Q: The target is a CdiI immunity protein domain-containing protein from Erwiniaceae: MNRLQKWRICRKYSSLGSMIRVFFSPQDCDSFGETIEVITQSYQEVFPGKEAQQALKTQIKEMLETTDDVDLSKRMSLITEEEFNPVKWGETWRSFLLRVLAVLE

The binder starts as this nanobody, numbered sequentially along its chain: EVQLVESGGGLVQPGGSLTLSCAASGSSLPPPLMAWYRQAPGKKRELVAGISIGGRIIYADSVKGRFTISRDNAKNSVYLQMNSLRAEDTAVYYCAVYESRGGIKAHWGQGTLVTVSS

Computed backbone of the complex, before any changes:
Amino acid sequence: MNRLQKWRICRKYSSLGSMIRVFFSPQDCDSFGETIEVITQSYQEVFPGKEAQQALKTQIKEMLETTDDVDLSKRMSLITEEEFNPVKWGETWRSFLLRVLAVLE
Amino acid sequence: EVQLVESGGGLVQPGGSLTLSCAASGSSLPPPLMAWYRQAPGKKRELVAGISIGGRIIYADSVKGRFTISRDNAKNSVYLQMNSLRAEDTAVYYCAVYESRGGIKAHWGQGTLVTVSS
Repeated sequence: MNRLQKWRICRKYSSLGSMIRVFFSPQDCDSFGETIEVITQSYQEVFPGKEAQQALKTQIKEMLETTDDVDLSKRMSLITEEEFNPVKWGETWRSFLLRVLAVLE
Repeated sequence: EVQLVESGGGLVQPGGSLTLSCAASGSSLPPPLMAWYRQAPGKKRELVAGISIGGRIIYADSVKGRFTISRDNAKNSVYLQMNSLRAEDTAVYYCAVYESRGGIKAHWGQGTLVTVSS
């Protein structure tokens, strides 16, 4: 990806990227919970408004439209600034995103 | 018991600047998350900015590029630098700190009024 493509992806998925960087970072995630579900619930406590949560849901659903898992991994690594790796949770990016989305719905 | 003291609110002209401050006391550990919320009359309270103990920052879209959040872990304090203020920024601003208790628990300040008016 060139610099313009990277900028567009980071702008399009800004809510998703920042949510993961804040709540799922290795340095901070233990403070928010022990499971993907509890950490996502902590996000919901900080962002109780329906508008913010709807934007996050929309961005997750759009990211999941990425059919190629290698491309999905590249996009997610970009927007999270390589600060999170779902393999450490026993997940793929796709399965991780589905677990987060399930709590939001 | 955590206690929060907010300061820095006031009356300012459009385009002006203010710095909000909040000091937390009564906790032996730095809070995992410190945040600023605001509530305008007739509106729901909304997040303005949050900063984790690890330094990760999130902003509401309406304030990106104009507001800067920071924290001082030695003083258990959080700050909001507000620049390029607009009439729609008029609200009561609340400091919040979050503690870990099997999830997170919020503690709220009493609020400080920011009025942006000619």

A: Nothing here is measured; structures and outcomes alike are a model's predictions.

Q: The first trial is G54Y+I104Q. In CDR2, G54's backbone hydrogen-bonds to target D28; in CDR3, I104 rests against target F32, S42 and E45. What happens?

A: It ranks far worse, and the binder cannot be placed reliably. Tyrosine may strain the loop, or glutamine may be too polar for target F32, but the effects cannot be separated.

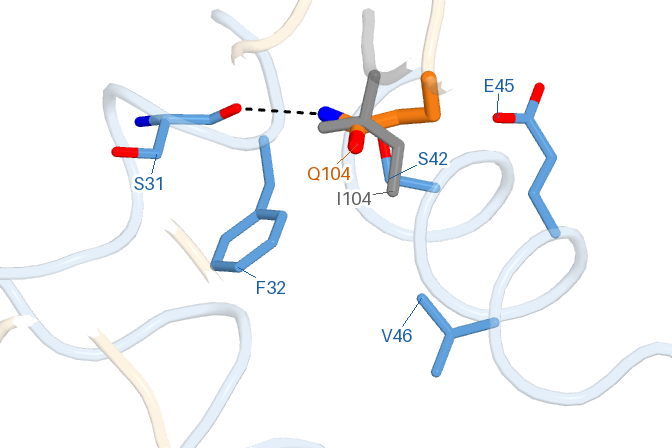
I104Q near target F32, S42 and E45, with the old side chain gray, the new one orange and target residues blue. Each close-up shows one of several predicted models, with close polar atoms joined by dashes; the text counts only contacts that most of the models share.

Q: What about A106G, at a CDR3 position with no lasting target contact?

A: It ranks far better and becomes the current lead. Glycine makes no stable contact either, but binder I104 gains a backbone hydrogen bond to target S42. Extra backbone freedom may let CDR3 settle against that helix.

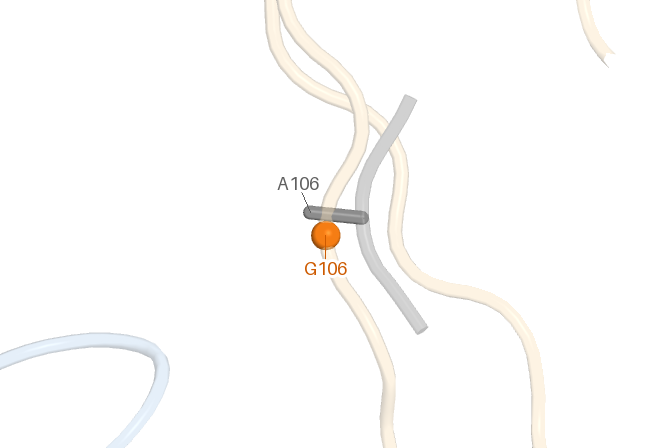
A106G, with no target residue near enough to show.

Q: With G106 kept, how does I53L fare? This CDR2 isoleucine only grazes target D28.

A: The design ranks better, so L53 joins the current lead. Leucine also just grazes target D28, leaving the gain unexplained by contacts.

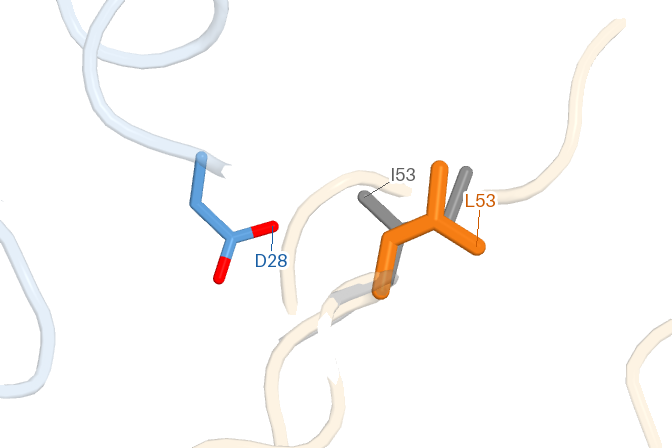
I53L beside target D28.

Q: Also in CDR2, S52 hydrogen-bonds to target D28, while R56 lies against target V22, hydrogen-bonds to Q27 and forms a salt bridge with E83. What does S52N+R56H do?

A: It ranks worse. Asparagine bonds to target D28 and the backbone of V22, and histidine touches target R21 and V22. Both of arginine's polar links vanish, as does binder I104's backbone bond, and those losses may outweigh the additions.

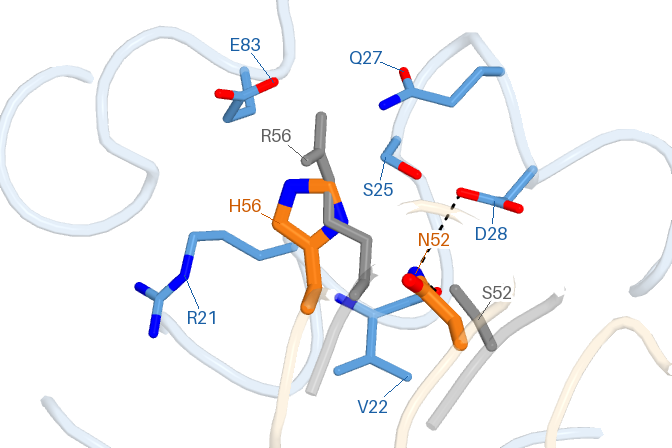
S52N+R56H among target R21, V22, Q27, D28 and E83.

Q: And L53T+G103K? L53 brushes target D28, and G103 in CDR3 skims target S31, F32, V38 and S42.

A: This pair ranks worse. Threonine still brushes target D28, lysine just reaches target Q41, and binder I104 loses its backbone bond. Replacing glycine may reshape CDR3, though threonine could share the blame.

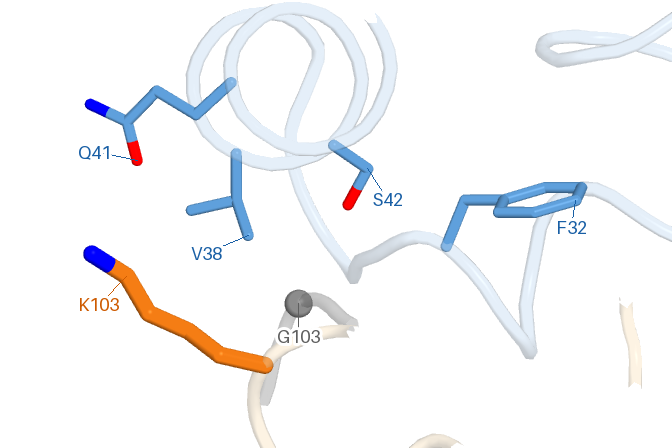
G103K near target F32, V38, Q41 and S42.

Q: Y98 in CDR3 sits against target V46. How does Y98F compare?

A: It ranks about the same, and the current lead keeps tyrosine. Phenylalanine preserves the contact with target V46, suggesting that the hydroxyl contributes little.

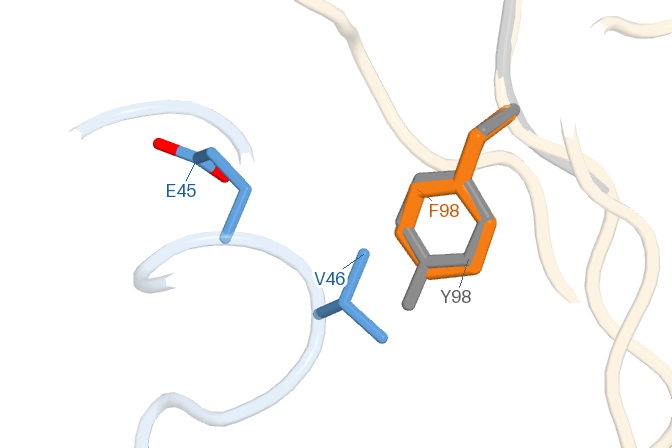
Y98F beside target E45 and V46.

Q: What follows from I104Y? The isoleucine contacts target F32, S42 and E45, and its backbone bonds to S42.

A: The ranking is far worse. Tyrosine reaches the same residues, but the backbone bond disappears and binder S100 loses its hold on target S31. The large ring probably pushes the loop out of position.

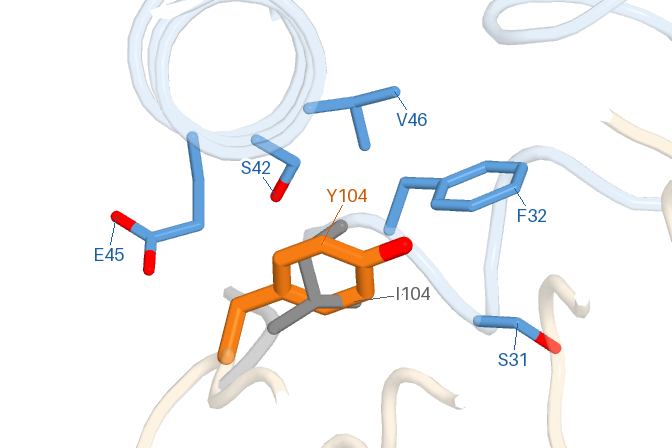
I104Y among target S31, F32, S42 and E45.

Q: R56Y+Y98I replaces the arginine engaging target V22, Q27 and E83, and the ring on target V46. Where does it rank?

A: Far worse than the current lead. Y56 spreads over target R21, V22, S25 and E83, trading the salt bridge for a hydrogen bond, while I98 still meets target V46. The binder shifts, and its S100 and I104 lose contacts. Either lost charge or the smaller residue at 98 could be responsible.

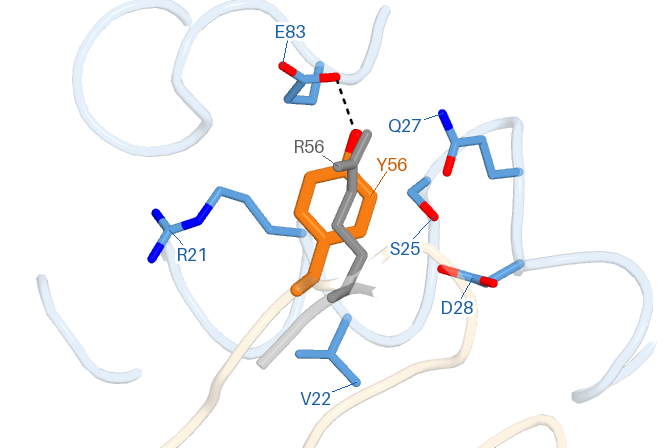
R56Y among target R21, V22, S25 and E83.

Q: How about L53H, where leucine lightly touches target D28?

A: The ranking is essentially unchanged, and leucine stays. Histidine touches target D28 just as lightly, which fits a peripheral position with room for different side chains.

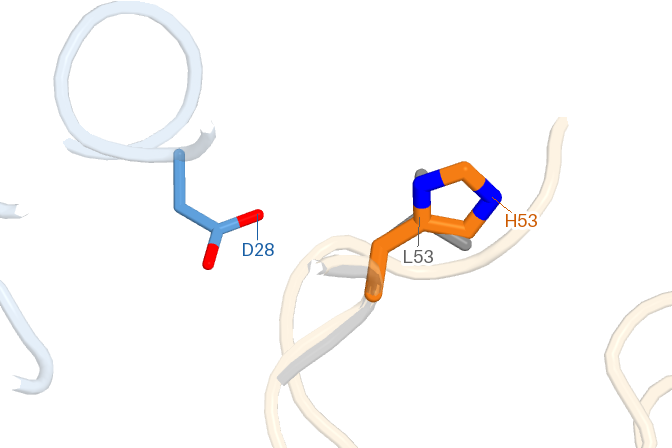
L53H beside target D28.

Q: What does R56V do, given arginine's contacts with target V22, Q27 and E83?

A: It ranks far worse. Valine retains only target V22, and binder I58 comes off target F47. A short hydrocarbon side chain can form neither the hydrogen bond nor the salt bridge, which likely explains the drop.

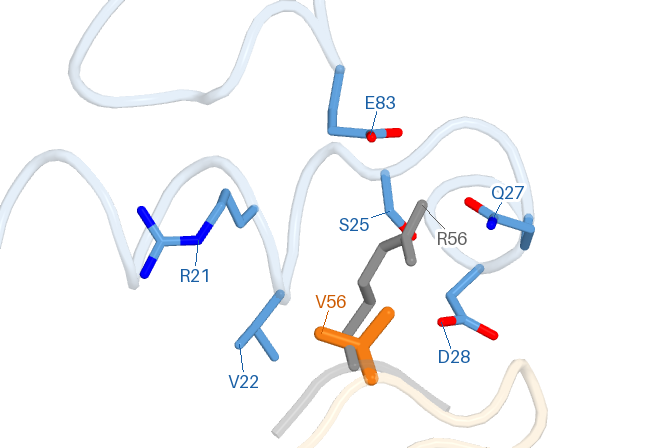
R56V near target V22, Q27 and E83.

Q: P32 in CDR1 lies against target S31 and F32, and Y98 against target V46. What comes of P32L+Y98M?

A: Together they rank far worse. Leucine holds only target S31, and methionine meets target F32 instead of V46. The binder moves, separating its S100 from target S31 and its I104 from target F32. Flexible chains may support this surface less well than rings do.

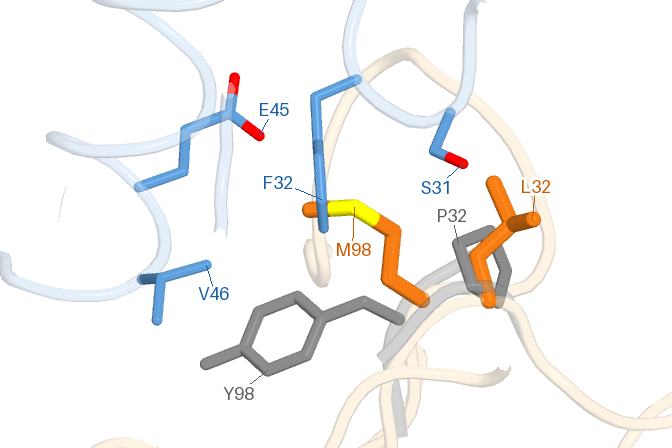
P32L+Y98M with target S31, F32, E45 and V46.

Q: And L53H+G55K in CDR2? L53 grazes target D28, while G55 has no consistent target partner.

A: The pair ranks about level with the current lead, which stays. Histidine grazes the same residue and lysine finds no partner, so both positions appear tolerant. Binder R56 picks up target R21 without evident benefit.

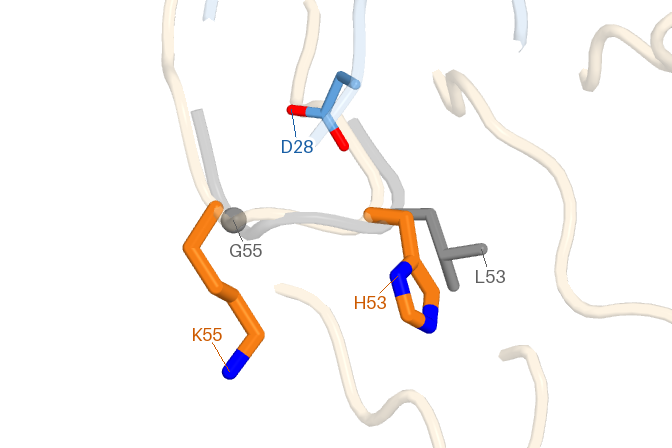
L53H+G55K near target D28.

Q: R56N puts an amide where arginine meets target V22, Q27 and E83. How does that fare?

A: It ranks worse. Asparagine touches target R21 and V22, and hydrogen-bonds to target D28 and the backbone of R21. These bonds may partly offset the lost salt bridge, which would explain a milder decline than with valine.

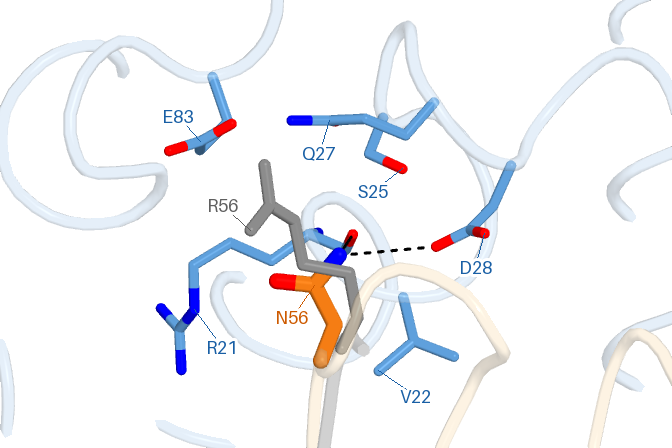
R56N among target R21, V22, D28 and E83.

Q: What about Y98V, at the ring resting on target V46?

A: That edit ranks far worse. Valine scarcely reaches target F32 and V46, binder S100 leaves target S31, and binder I104 leaves target F32. Since phenylalanine is tolerated, an aromatic ring probably both fills this space and braces CDR3.

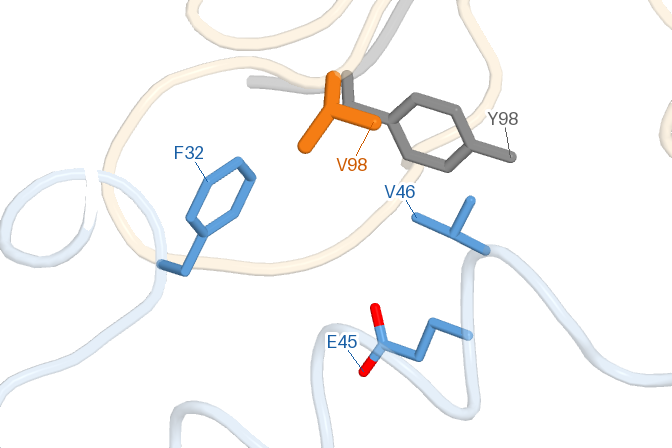
Y98V near target F32, E45 and V46.

Q: P32Y changes the proline touching target S31 and F32. What is the result?

A: The design ranks far worse. Tyrosine keeps only target S31, and the hydrogen bonds from binder S100 and I104 are lost. Proline's compact, rigid shape may help CDR1 and CDR3 fit against the target together.

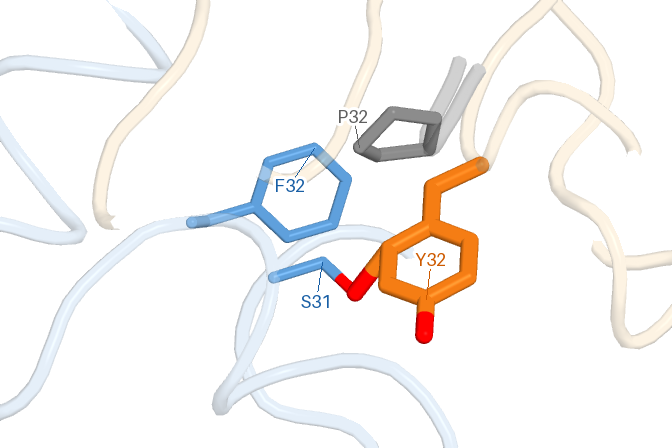
P32Y beside target S31 and F32.

Q: How does G54P+I104M do? G54's backbone bonds to target D28; I104 contacts target F32, S42 and E45.

A: It ranks far worse. Proline touches target Q27 and D28 but has no backbone NH to donate, and binder S52 also loses its bond to that aspartate. Methionine meets target F32 and S42 without the backbone bond. Lost hydrogen bonding is a plausible cause, though neither edit is isolated.

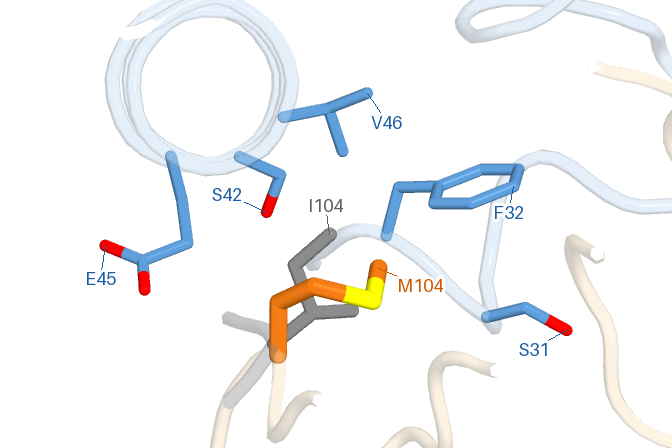
I104M among target F32, S42 and E45.

Q: And S52T+I104L? S52 bonds to target D28; I104 contacts target F32, S42 and E45.

A: This pair ranks better, and both edits enter the current lead. Threonine keeps the hydrogen bond and adds packing against target D28 and F32, while binder L33 leaves that phenylalanine. Leucine gives up target E45 but retains F32, S42 and the backbone bond. These modest changes of shape may tighten the fit, but neither can take the credit alone.

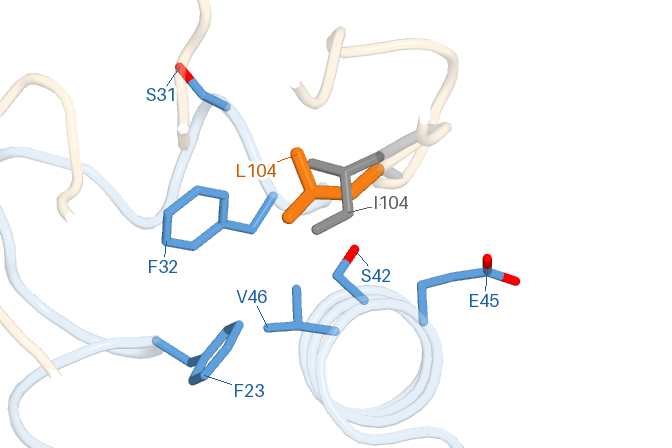
I104L among target F23, F32, S42 and E45.

Q: K105 in CDR3 makes no persistent target contact. What does K105I do?

A: It ranks worse. Isoleucine also stays clear of the target, yet binder P32 loses target F32. The effect seems indirect, perhaps through loop shape.

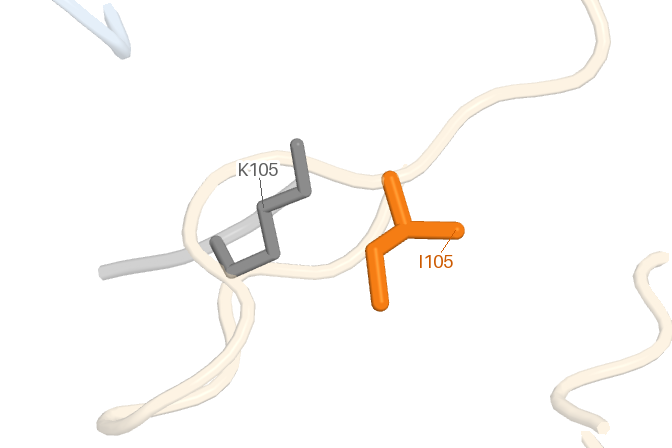
K105I, with the old binder overlaid on the new pose and no target residue near enough to show.

Q: In CDR3, S100 touches target S31 and bonds to its backbone, while G102 skims target F32, G33 and V38. What about S100R+G102Q?

A: The combination ranks worse. Arginine touches target S31 without the hydrogen bond, and glutamine has no lasting contact, although binder L33 regains target F32. Small residues may suit this close approach better.

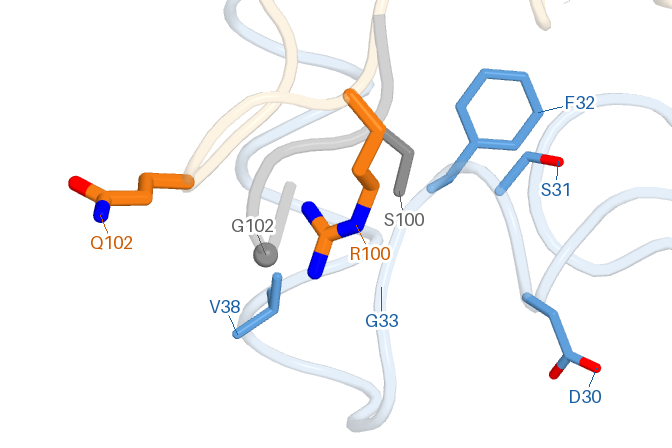
S100R+G102Q near target S31, F32, G33 and V38.

Q: Which design ranks best overall?

A: The one carrying S52T+I53L+I104L+A106G. It ranks far better than the start and has a confidently predicted interface: EVQLVESGGGLVQPGGSLTLSCAASGSSLPPPLMAWYRQAPGKKRELVAGITLGGRIIYADSVKGRFTISRDNAKNSVYLQMNSLRAEDTAVYYCAVYESRGGLKGHWGQGTLVTVSS

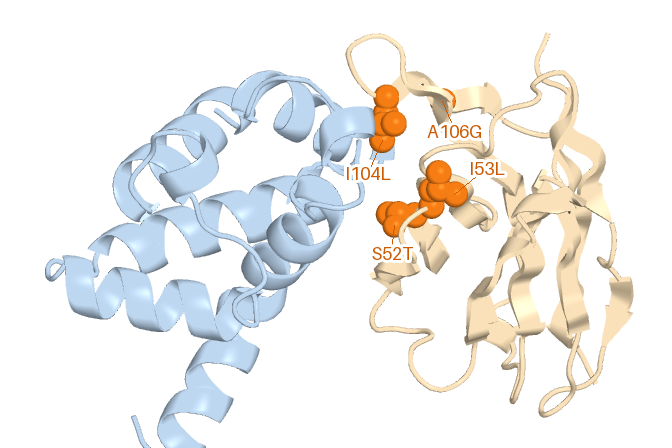
The whole final complex, with the target pale blue, the binder pale orange and side chains that differ from the start as orange spheres.

Q: What does this target want from a binder?

A: The predictions favor close packing around target V22, F32, V46 and F47, supported by hydrogen bonds and a salt bridge. In CDR2, that means a small hydroxyl residue at 52 and glycine at 54 to engage target D28, with arginine at 56 to reach target E83.

They also favor proline at binder position 32, an aromatic ring at 98 against target V46, serine at 100 for the backbone of target S31, and leucine or isoleucine at 104 against target F32 and S42. Binder L33, Y37, L47 and I58 contact target V46 or F47, but no trial varies them. Glycine at 106 and leucine at 53 improve predicted binding despite little or no direct contact.

The predictions argue against removing arginine at 56, shrinking the ring at 98 to valine, putting tyrosine at 32 or 104, and assuming that a residue without target contacts, such as binder K105, is free to change.